# A minibinder against a DUF2059 domain-containing protein from Burkholderiaceae

Target sequence: MLVIWLQPLPVSAASSDARDAALAFVEQRHIGNNLASMGWIVAIRTTTFGVLSKKLGEPATSLLVHAKLDEFREKYQARWDANLASAYADFMTADELHSLVRYGSASSAVGKLRSVRNDVGREMQAASTSILESYVSDAMIAAFKEAYPASASQRR

Starting binder: VSFFDKEDLLSIFIPEAFKLYAAIKELSDEEQKEILKLLKKIGKRGGRHGVKELIKLLFDDDDEE

Folding the sequences together gives this model.
């Protein structure tokens, strides 16, 4: 029963090489850009969006909320990218991830990248719900405060 | 997108509602009453999260028919 030791070791935990390659992939290929689109999907379902839509109308609310989501994205992007990199490193090798960094959509690892998408998504859900919450909350509260600025009567 | 279950959504929307409550409390009494009326309309239609928690917090300050 020594045949299994001839196979590449499974990645039972993300190796530092795979994690570093995954972070380079996520950052250099901008894979974490979905933070903003996920933020929008959550934002339109909040109570704050409903209140703003009643006050400003939906088109104006959409513009304001997109602007605030853009403003706050940088505060959370690095942690989002790190968690996304960790998730990819659990399912892909350093060599595959380096190939994606170097060659992008021409990489031979693109098929593997597609095959692990759902597994990566589940890990992101588990690891990054709090990041998404904080991101959306910051943006929505800033949008609310712009639509409802403090008045002089509030200083009393 | 399809990442988030109902339990995950509660973990997002409940803290957001508390932050919204704090922001509403910085407004004039008249604006707070206006927003409470909007929240009741939004809650009747459904589809938005955090409305019940926010209405409960605001009822401690002013009760409307």
């Amino acid at each position: 029963m020594l045949v299994i030791w001839l196979q590449p070791l499974p990645v039972s935990a993300a190796s530092s090489d795979a994690r570093d390659a995954a972070l380079a992939f996520v950052e250099q290929r901008h894979i974490g850009n979905n933070l903003a689109s996920m933020g929008w999907i959550v934002a339109i379902r909040t109570t704050t969006f409903g209140v703003l839509s009643k006050k400003l109308g939906e088109p104006a609310t959409s513009l304001l909320v997109h602007a605030k989501l853009d403003e706050f994205r940088e505060k959370y992007q690095a942690r989002w990218d790190a968690n996304l990199a960790s998730a990819y490193a659990d399912f892909m090798t350093a060599d595959e991830l380096h190939s994606l960094v170097r060659y992008g959509s021409a990489s031979s690892a693109v098929g593997k990248l597609r095959s692990v998408r759902n597994d990566v998504g589940r890990e992101m859900q588990a690891a990054s719900t709090s990041i998404l919450e904080s991101y959306v909350s910051d943006a929505m509260i800033a949008a609310f405060k712009e639509a409802y600025p403090a008045s002089a009567s509030q200083r009393r | 997108v399809s990442f988030f279950d109902k339990e995950d959504l509660l973990s997002i929307f409940i803290p957001e509602a508390f932050k919204l409550y704090a922001a509403i409390k910085e407004l004039s009494d008249e604006e707070q009453k206006e927003i409470l009326k909007l929240l009741k309309k939004i809650g009747k239609r459904g589809g938005r999260h955090g409305v019940k928690e926010l209405i409960k917090l605001l009822f401690d300050d002013d009760d409307e028919e």

Every structure and binding outcome here is a computed prediction, and none has been measured.

## The binder's first two helices

Once F4Y, L20V, A23E and L27T are in the sequence, predicted affinity is far lower than for the parent, our best design so far. The mutant cannot be placed reliably. In the parent, binder Phe4 lies against target Met38, Gln125, Thr129 and Leu132, while binder Leu20, Ala23 and Leu27 gather around target Phe144. Shrinking or polarizing that greasy cluster probably hurts, though we cannot single out one substitution.

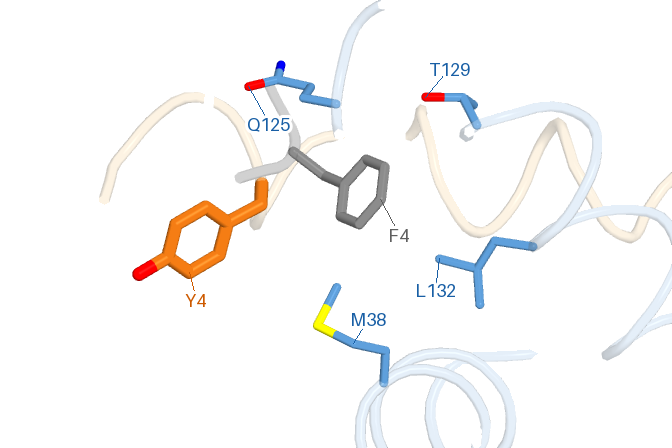
F4Y laid onto the parent's pose near target Met38, Gln125, Thr129 and Leu132, with the old side chain gray, the new one orange and target residues blue. Throughout, dashed lines are the polar contacts of just the one model drawn; the text counts only contacts that most of the models share.

Now E16K with L38R, and the binder's predicted hold is much looser. The parent's Glu16 touches target Thr46 and hydrogen-bonds to Thr48, and its Leu38 rests against target Lys54. Arginine would bring positive charge beside that lysine, but with no trustworthy complex, repulsion is only a guess.

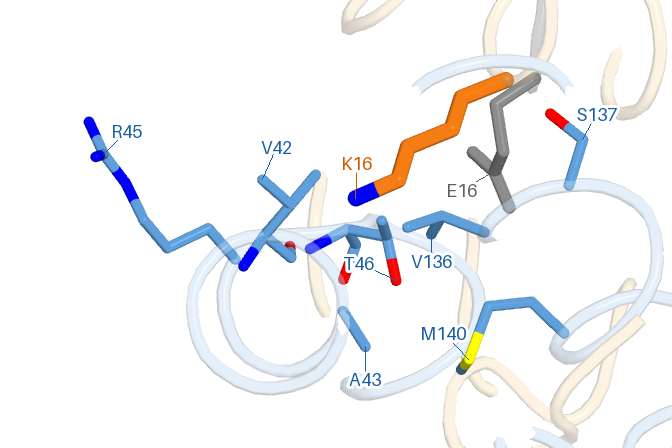
E16K laid onto the parent's pose, near target Arg45, Thr46 and Ser137.

Consider A23G alone: modelled binding worsens sharply. No dependable pose emerges. Binder Ala23, in the first helix, offers its methyl group to target Phe144. Glycine removes that group and makes a helix more flexible, and either effect could explain the loss.

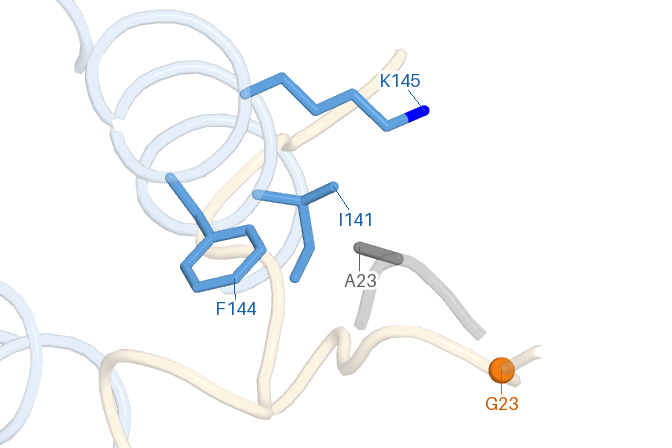
A23G laid onto the parent's pose, beside target Ile141, Phe144 and Lys145.

With L39A and D61E, expected affinity is far lower. This mutant also lacks a credible placement. In the parent, second-helix Leu39 meets target Val51, whereas Asp61, in the binder's tail, has no consistent partner. Lost hydrophobic bulk at position 39 is the likelier cause, although it is not tested alone.

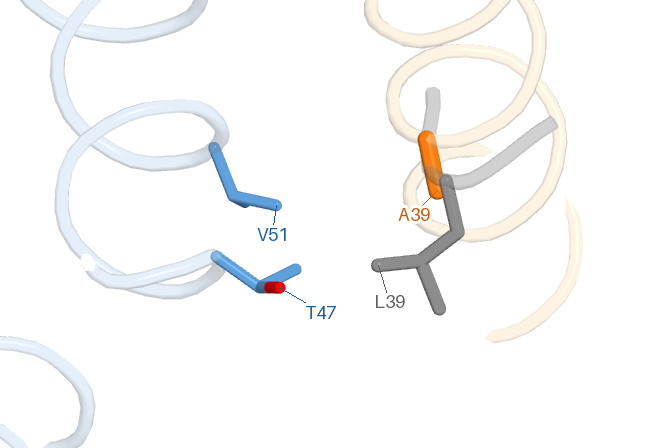
L39A with target Thr47 and Val51.

The next substitution is E26W, and the predicted grip is much looser. Binder Glu26, in the first helix, only grazes target Lys145 and Gln154. Tryptophan trades its charge for a bulky ring, and the pose becomes uncertain. Such faint contacts do not explain so large an effect.

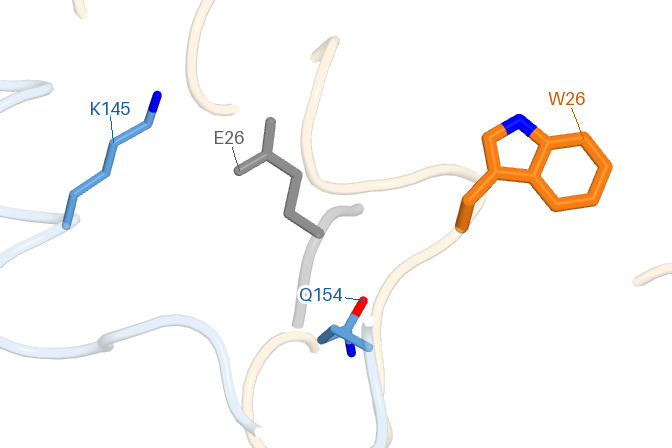
E26W laid onto the parent's pose, near target Lys145 and Gln154.

## Around the target's Thr46 and Gln125

For E16L with R48Y, modelled binding improves greatly. Binder Leu16 keeps the contact with target Thr46 and adds Ser137, giving up the hydrogen bond to Thr48. In the binder's loop after helix two, Arg48 hydrogen-bonds to the backbone of target Ile44; Tyr48 instead spreads across Ile44, Arg45, Thr46, Phe49 and Gly50. Uncharged surface seems to suit this region, though the pair shares the credit. This mutant becomes the parent.

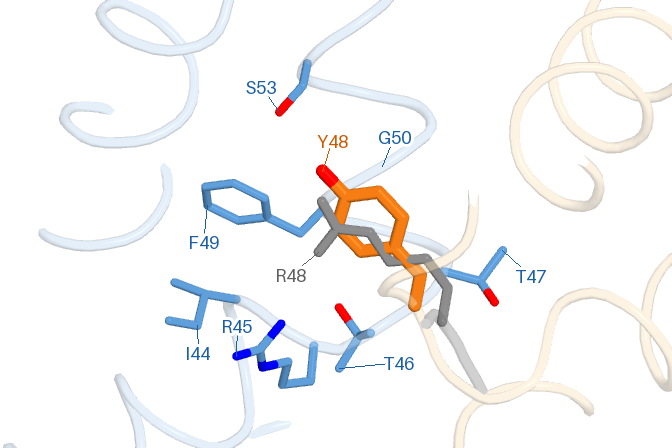
R48Y against target Ile44, Arg45, Thr46, Phe49 and Gly50.

Once L16H and K19H are in place, predicted affinity is far lower. Binder His16 actually gains hydrogen bonds to target Thr48 and Ser137. But His19 lacks the salt bridge that Lys19 makes with target Glu133, and binder Tyr48 slips off target Ile44. The new bonds may not repay the lost charge pair and the burial of a polar ring. We keep the parent.

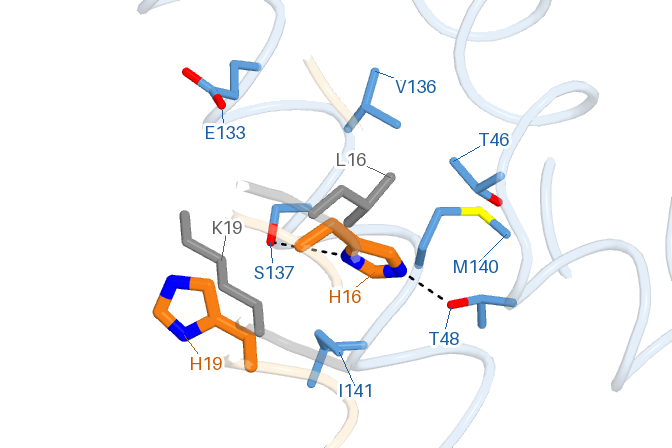
L16H and K19H with target Thr46, Thr48, Glu133, Ser137 and Ile141.

Take D8N, and the computed hold is tighter. In this parent, first-helix Asp8 only skims target Gln125 and Thr129. Asn8 settles against Gln125, and the backbone hydrogen bond to that glutamine passes from binder Phe3 to Asp5. Binder Ile42 also loses touch with target Val51. A neutral amide may be easier to bury here than a carboxylate. We carry D8N forward.

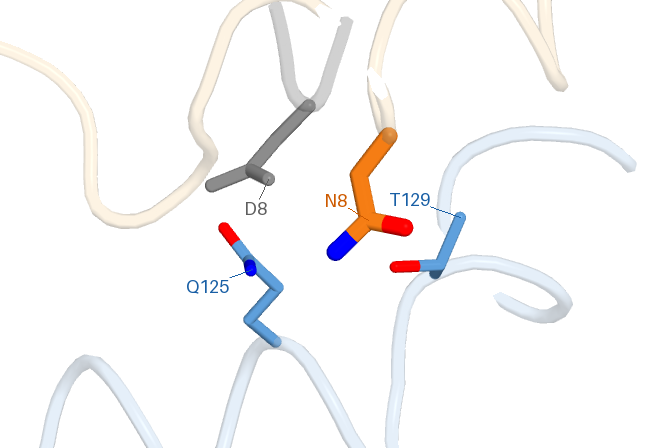
D8N beside target Gln125 and Thr129.

We turn to S11A, L16G, E34D and Y48A, where predicted binding worsens severely. No convincing complex forms. Binder Ser11 and Glu34 are marginal to the parent's interface, but Leu16 and Tyr48 both cover target Thr46 and its surroundings. Stripping those large side chains is the most plausible cause.

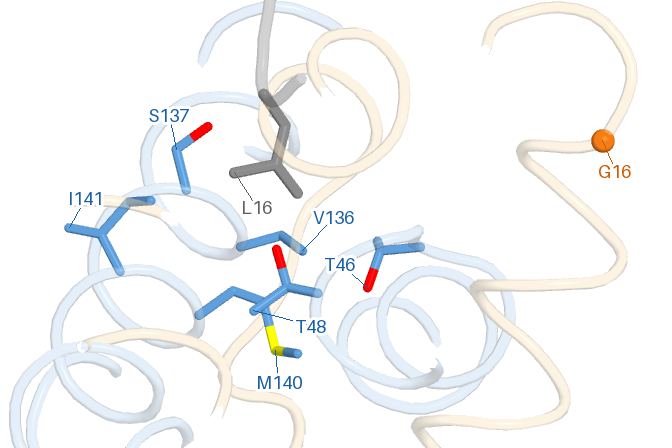
L16G laid onto the parent's pose, near target Thr46, Ser137, Met140 and Ile141.

With E31D and H49G, expected affinity is about unchanged. Binder Asp31, in helix two, sits closer against target Tyr148 than Glu31 does. In the binder's loop, Gly49 loses histidine's side-chain contact with target Arg45 but keeps the backbone hydrogen bonds to Arg45 and Thr47. The main chain apparently does the work there. Neither substitution is kept at this point.

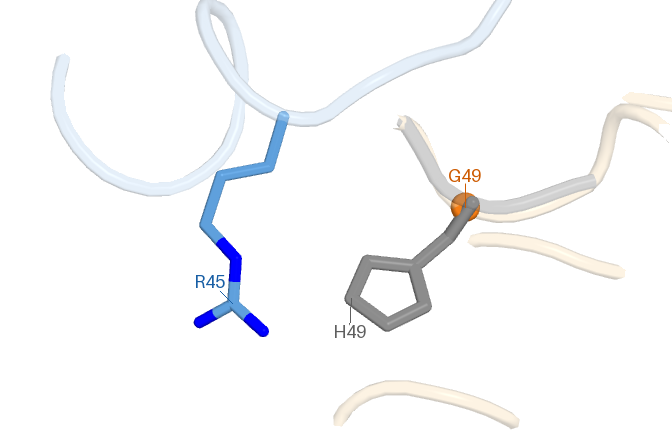
H49G next to target Arg45.

Then G47K: the predicted hold is neither appreciably tighter nor looser. Glycine or lysine, this binder loop position just brushes target Arg45. The added charge presumably stays in solvent, and the parent stands.

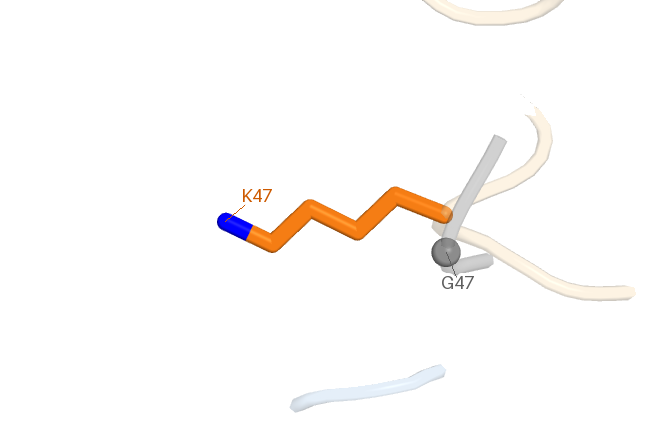
G47K, with no target residue close enough to be drawn.

## The binder's N-terminal loop and first helix

For F3I with F13T, computed binding worsens. Binder Phe3 reaches target Met38, Leu84, Gly121 and Met124, while the shorter Ile3 retains only Gly121 and Met124. Binder Phe13 covers target Val42, Arg45 and Thr46, which Thr13 scarcely reaches. Binder Leu9 and Ile12 pick up Val42, but that seems too little to replace the aromatic rings.

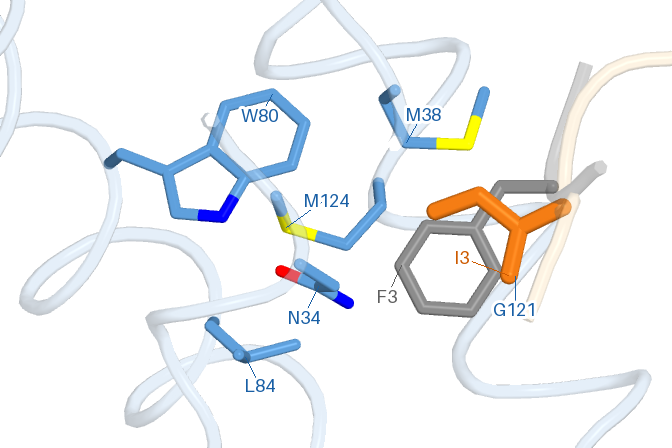
F3I with target Met38, Leu84, Gly121 and Met124.

Once F4H, L38D, I42T and G50P go in, predicted affinity is far lower. The mutant's position is unresolved. The parent's Phe4 occupies a largely nonpolar site including target Met38, Trp80 and Leu132; its Leu38 and Ile42 flank target Lys54. All become more polar, while proline constrains the binder's loop near target Thr47. Any of these could contribute.

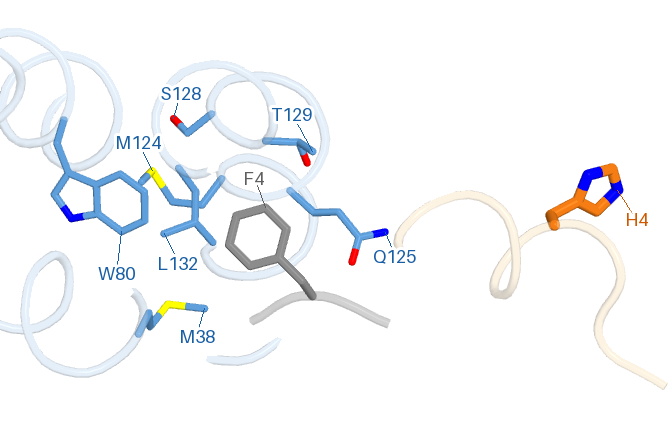
F4H laid onto the parent's pose, among target Met38, Trp80, Gln125 and Leu132.

Next come L20K and A23Q, and the modelled grip is much looser. Again there is no reliable pose. Binder Leu20 normally nestles among target Thr47, Thr48, Ile141 and Phe144, with binder Ala23 also against Phe144. Burying a charge and a larger polar group there is probably costly.

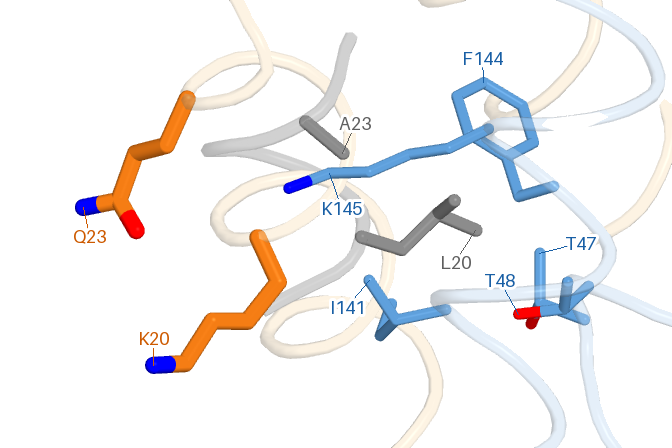
L20K and A23Q laid onto the parent's pose, near target Thr47, Thr48, Ile141 and Phe144.

With N8T, predicted binding holds roughly steady. Binder Thr8 preserves asparagine's contact with target Gln125, hydrogen-bonds to it and reaches Thr129. Meanwhile binder Leu16 shifts from target Thr46, Met140 and Ile141 toward Val136. Either neutral polar residue appears acceptable at position 8, and Asn8 stays.

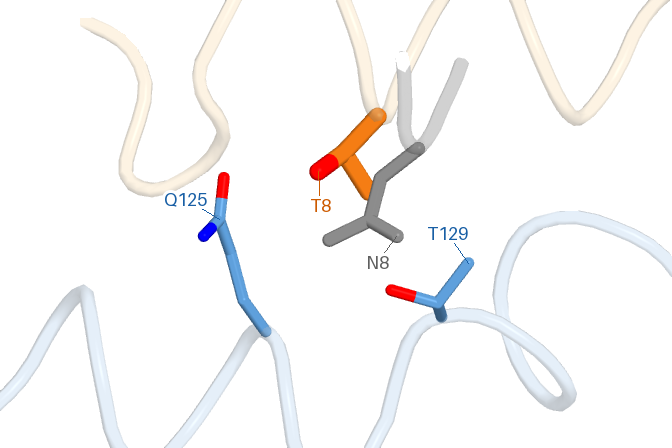
N8T beside target Gln125 and Thr129.

## Near the target's Asn34, Glu133 and Lys54

Once F3Y, D5S, P15R and H49G are in the sequence, predicted affinity is higher. Binder Tyr3 stays against target Met38, Gly121 and Met124, exchanges Leu84 for Trp80, and hydrogen-bonds to Asn34. Binder Arg15 adds a salt bridge to target Glu133, which proline merely touches. Binder Ser5 gives up aspartate's hydrogen bonds to target Gln125, and Gly49 preserves the loop's backbone bonds. Tyr3 and Arg15 are plausible contributors, but neither is isolated. All four substitutions enter the parent.

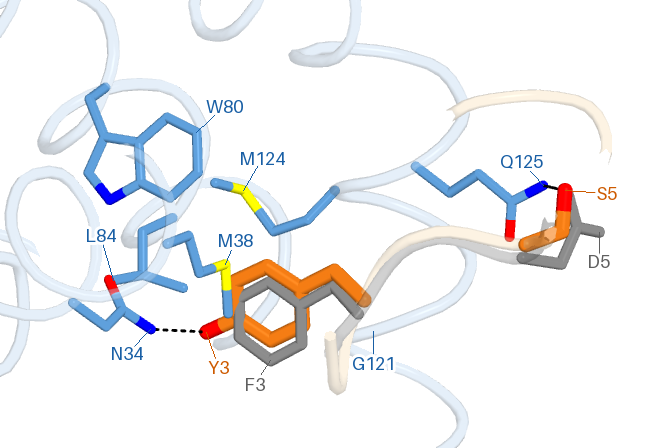
F3Y and D5S with target Asn34, Met38, Trp80, Met124 and Gln125.

Now L38M, and the expected hold is about the same. Binder Met38 lies along target Lys54, as leucine does, and extends to Lys55, while binder Ile42 regains target Val51. Both side chains can plausibly cover a lysine's hydrocarbon stem. We retain Leu38.

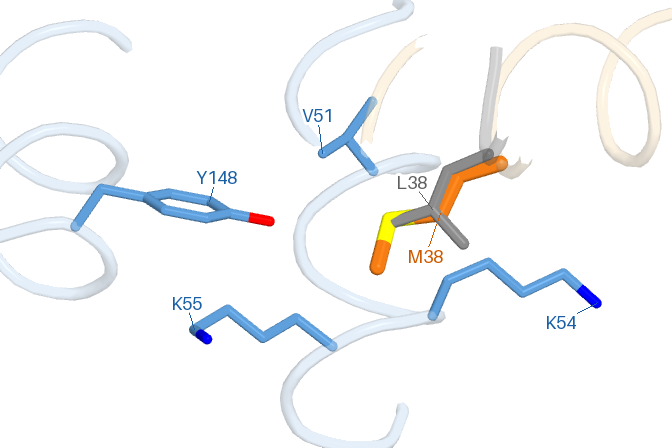
L38M with target Val51, Lys54 and Lys55.

For F13Y, R15W, L16M and L20R, modelled binding worsens drastically. The complex is too uncertain to read. Binder positions 13 and 16, both beside target Thr46, change conservatively. But Trp15 cannot form a salt bridge with target Glu133, and Arg20 would bring charge to target Phe144. Those two are the stronger suspects.

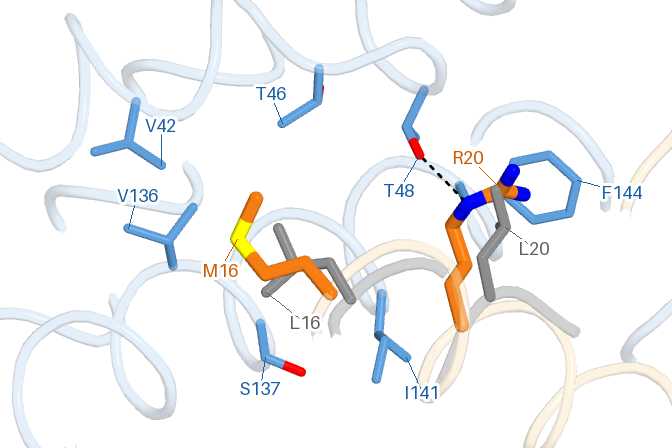
L16M and L20R with target Thr46, Thr48, Val136, Ile141 and Phe144.

## What this target wants

The best design carries F3Y, D5S, D8N, P15R, E16L, R48Y and H49G. It has a confidently modelled interface and is predicted to bind far better than the starting binder.

Final binder: VSYFSKENLLSIFIRLAFKLYAAIKELSDEEQKEILKLLKKIGKRGGYGGVKELIKLLFDDDDEE

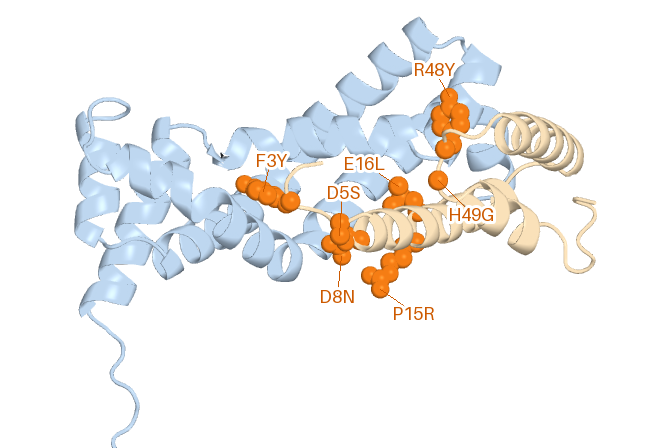
The final complex, with the target pale blue, the binder pale orange and side chains that differ from the start as orange spheres.

The predictions favor nonpolar coverage of three target regions. Around target Met38 and Trp80, use aromatic rings at binder positions 3 and 4, with Tyr3 able to reach target Asn34. Around target Thr46, keep binder Phe13, Leu16 and Tyr48. At target Phe144, keep binder Leu20, Ala23 and Leu27; nearby, binder Leu39 covers target Val51, and leucine or methionine at position 38 suits target Lys54.

The favored polar contacts are specific: asparagine or threonine at binder position 8 for target Gln125, a positive side chain such as binder Arg15 for target Glu133, and backbone hydrogen bonds from binder position 49 to target Arg45 and Thr47. Binder positions 47 and 49 tolerate the replacements tried.

The predictions argue against glycine at binder position 23 and tryptophan at 26, each damaging alone. Less certainly, because the substitutions come in groups, they discourage charge at positions 20, 23 and 38, and shrinking the large side chains that cover the target. Extra hydrogen bonds alone do not guarantee better predicted binding.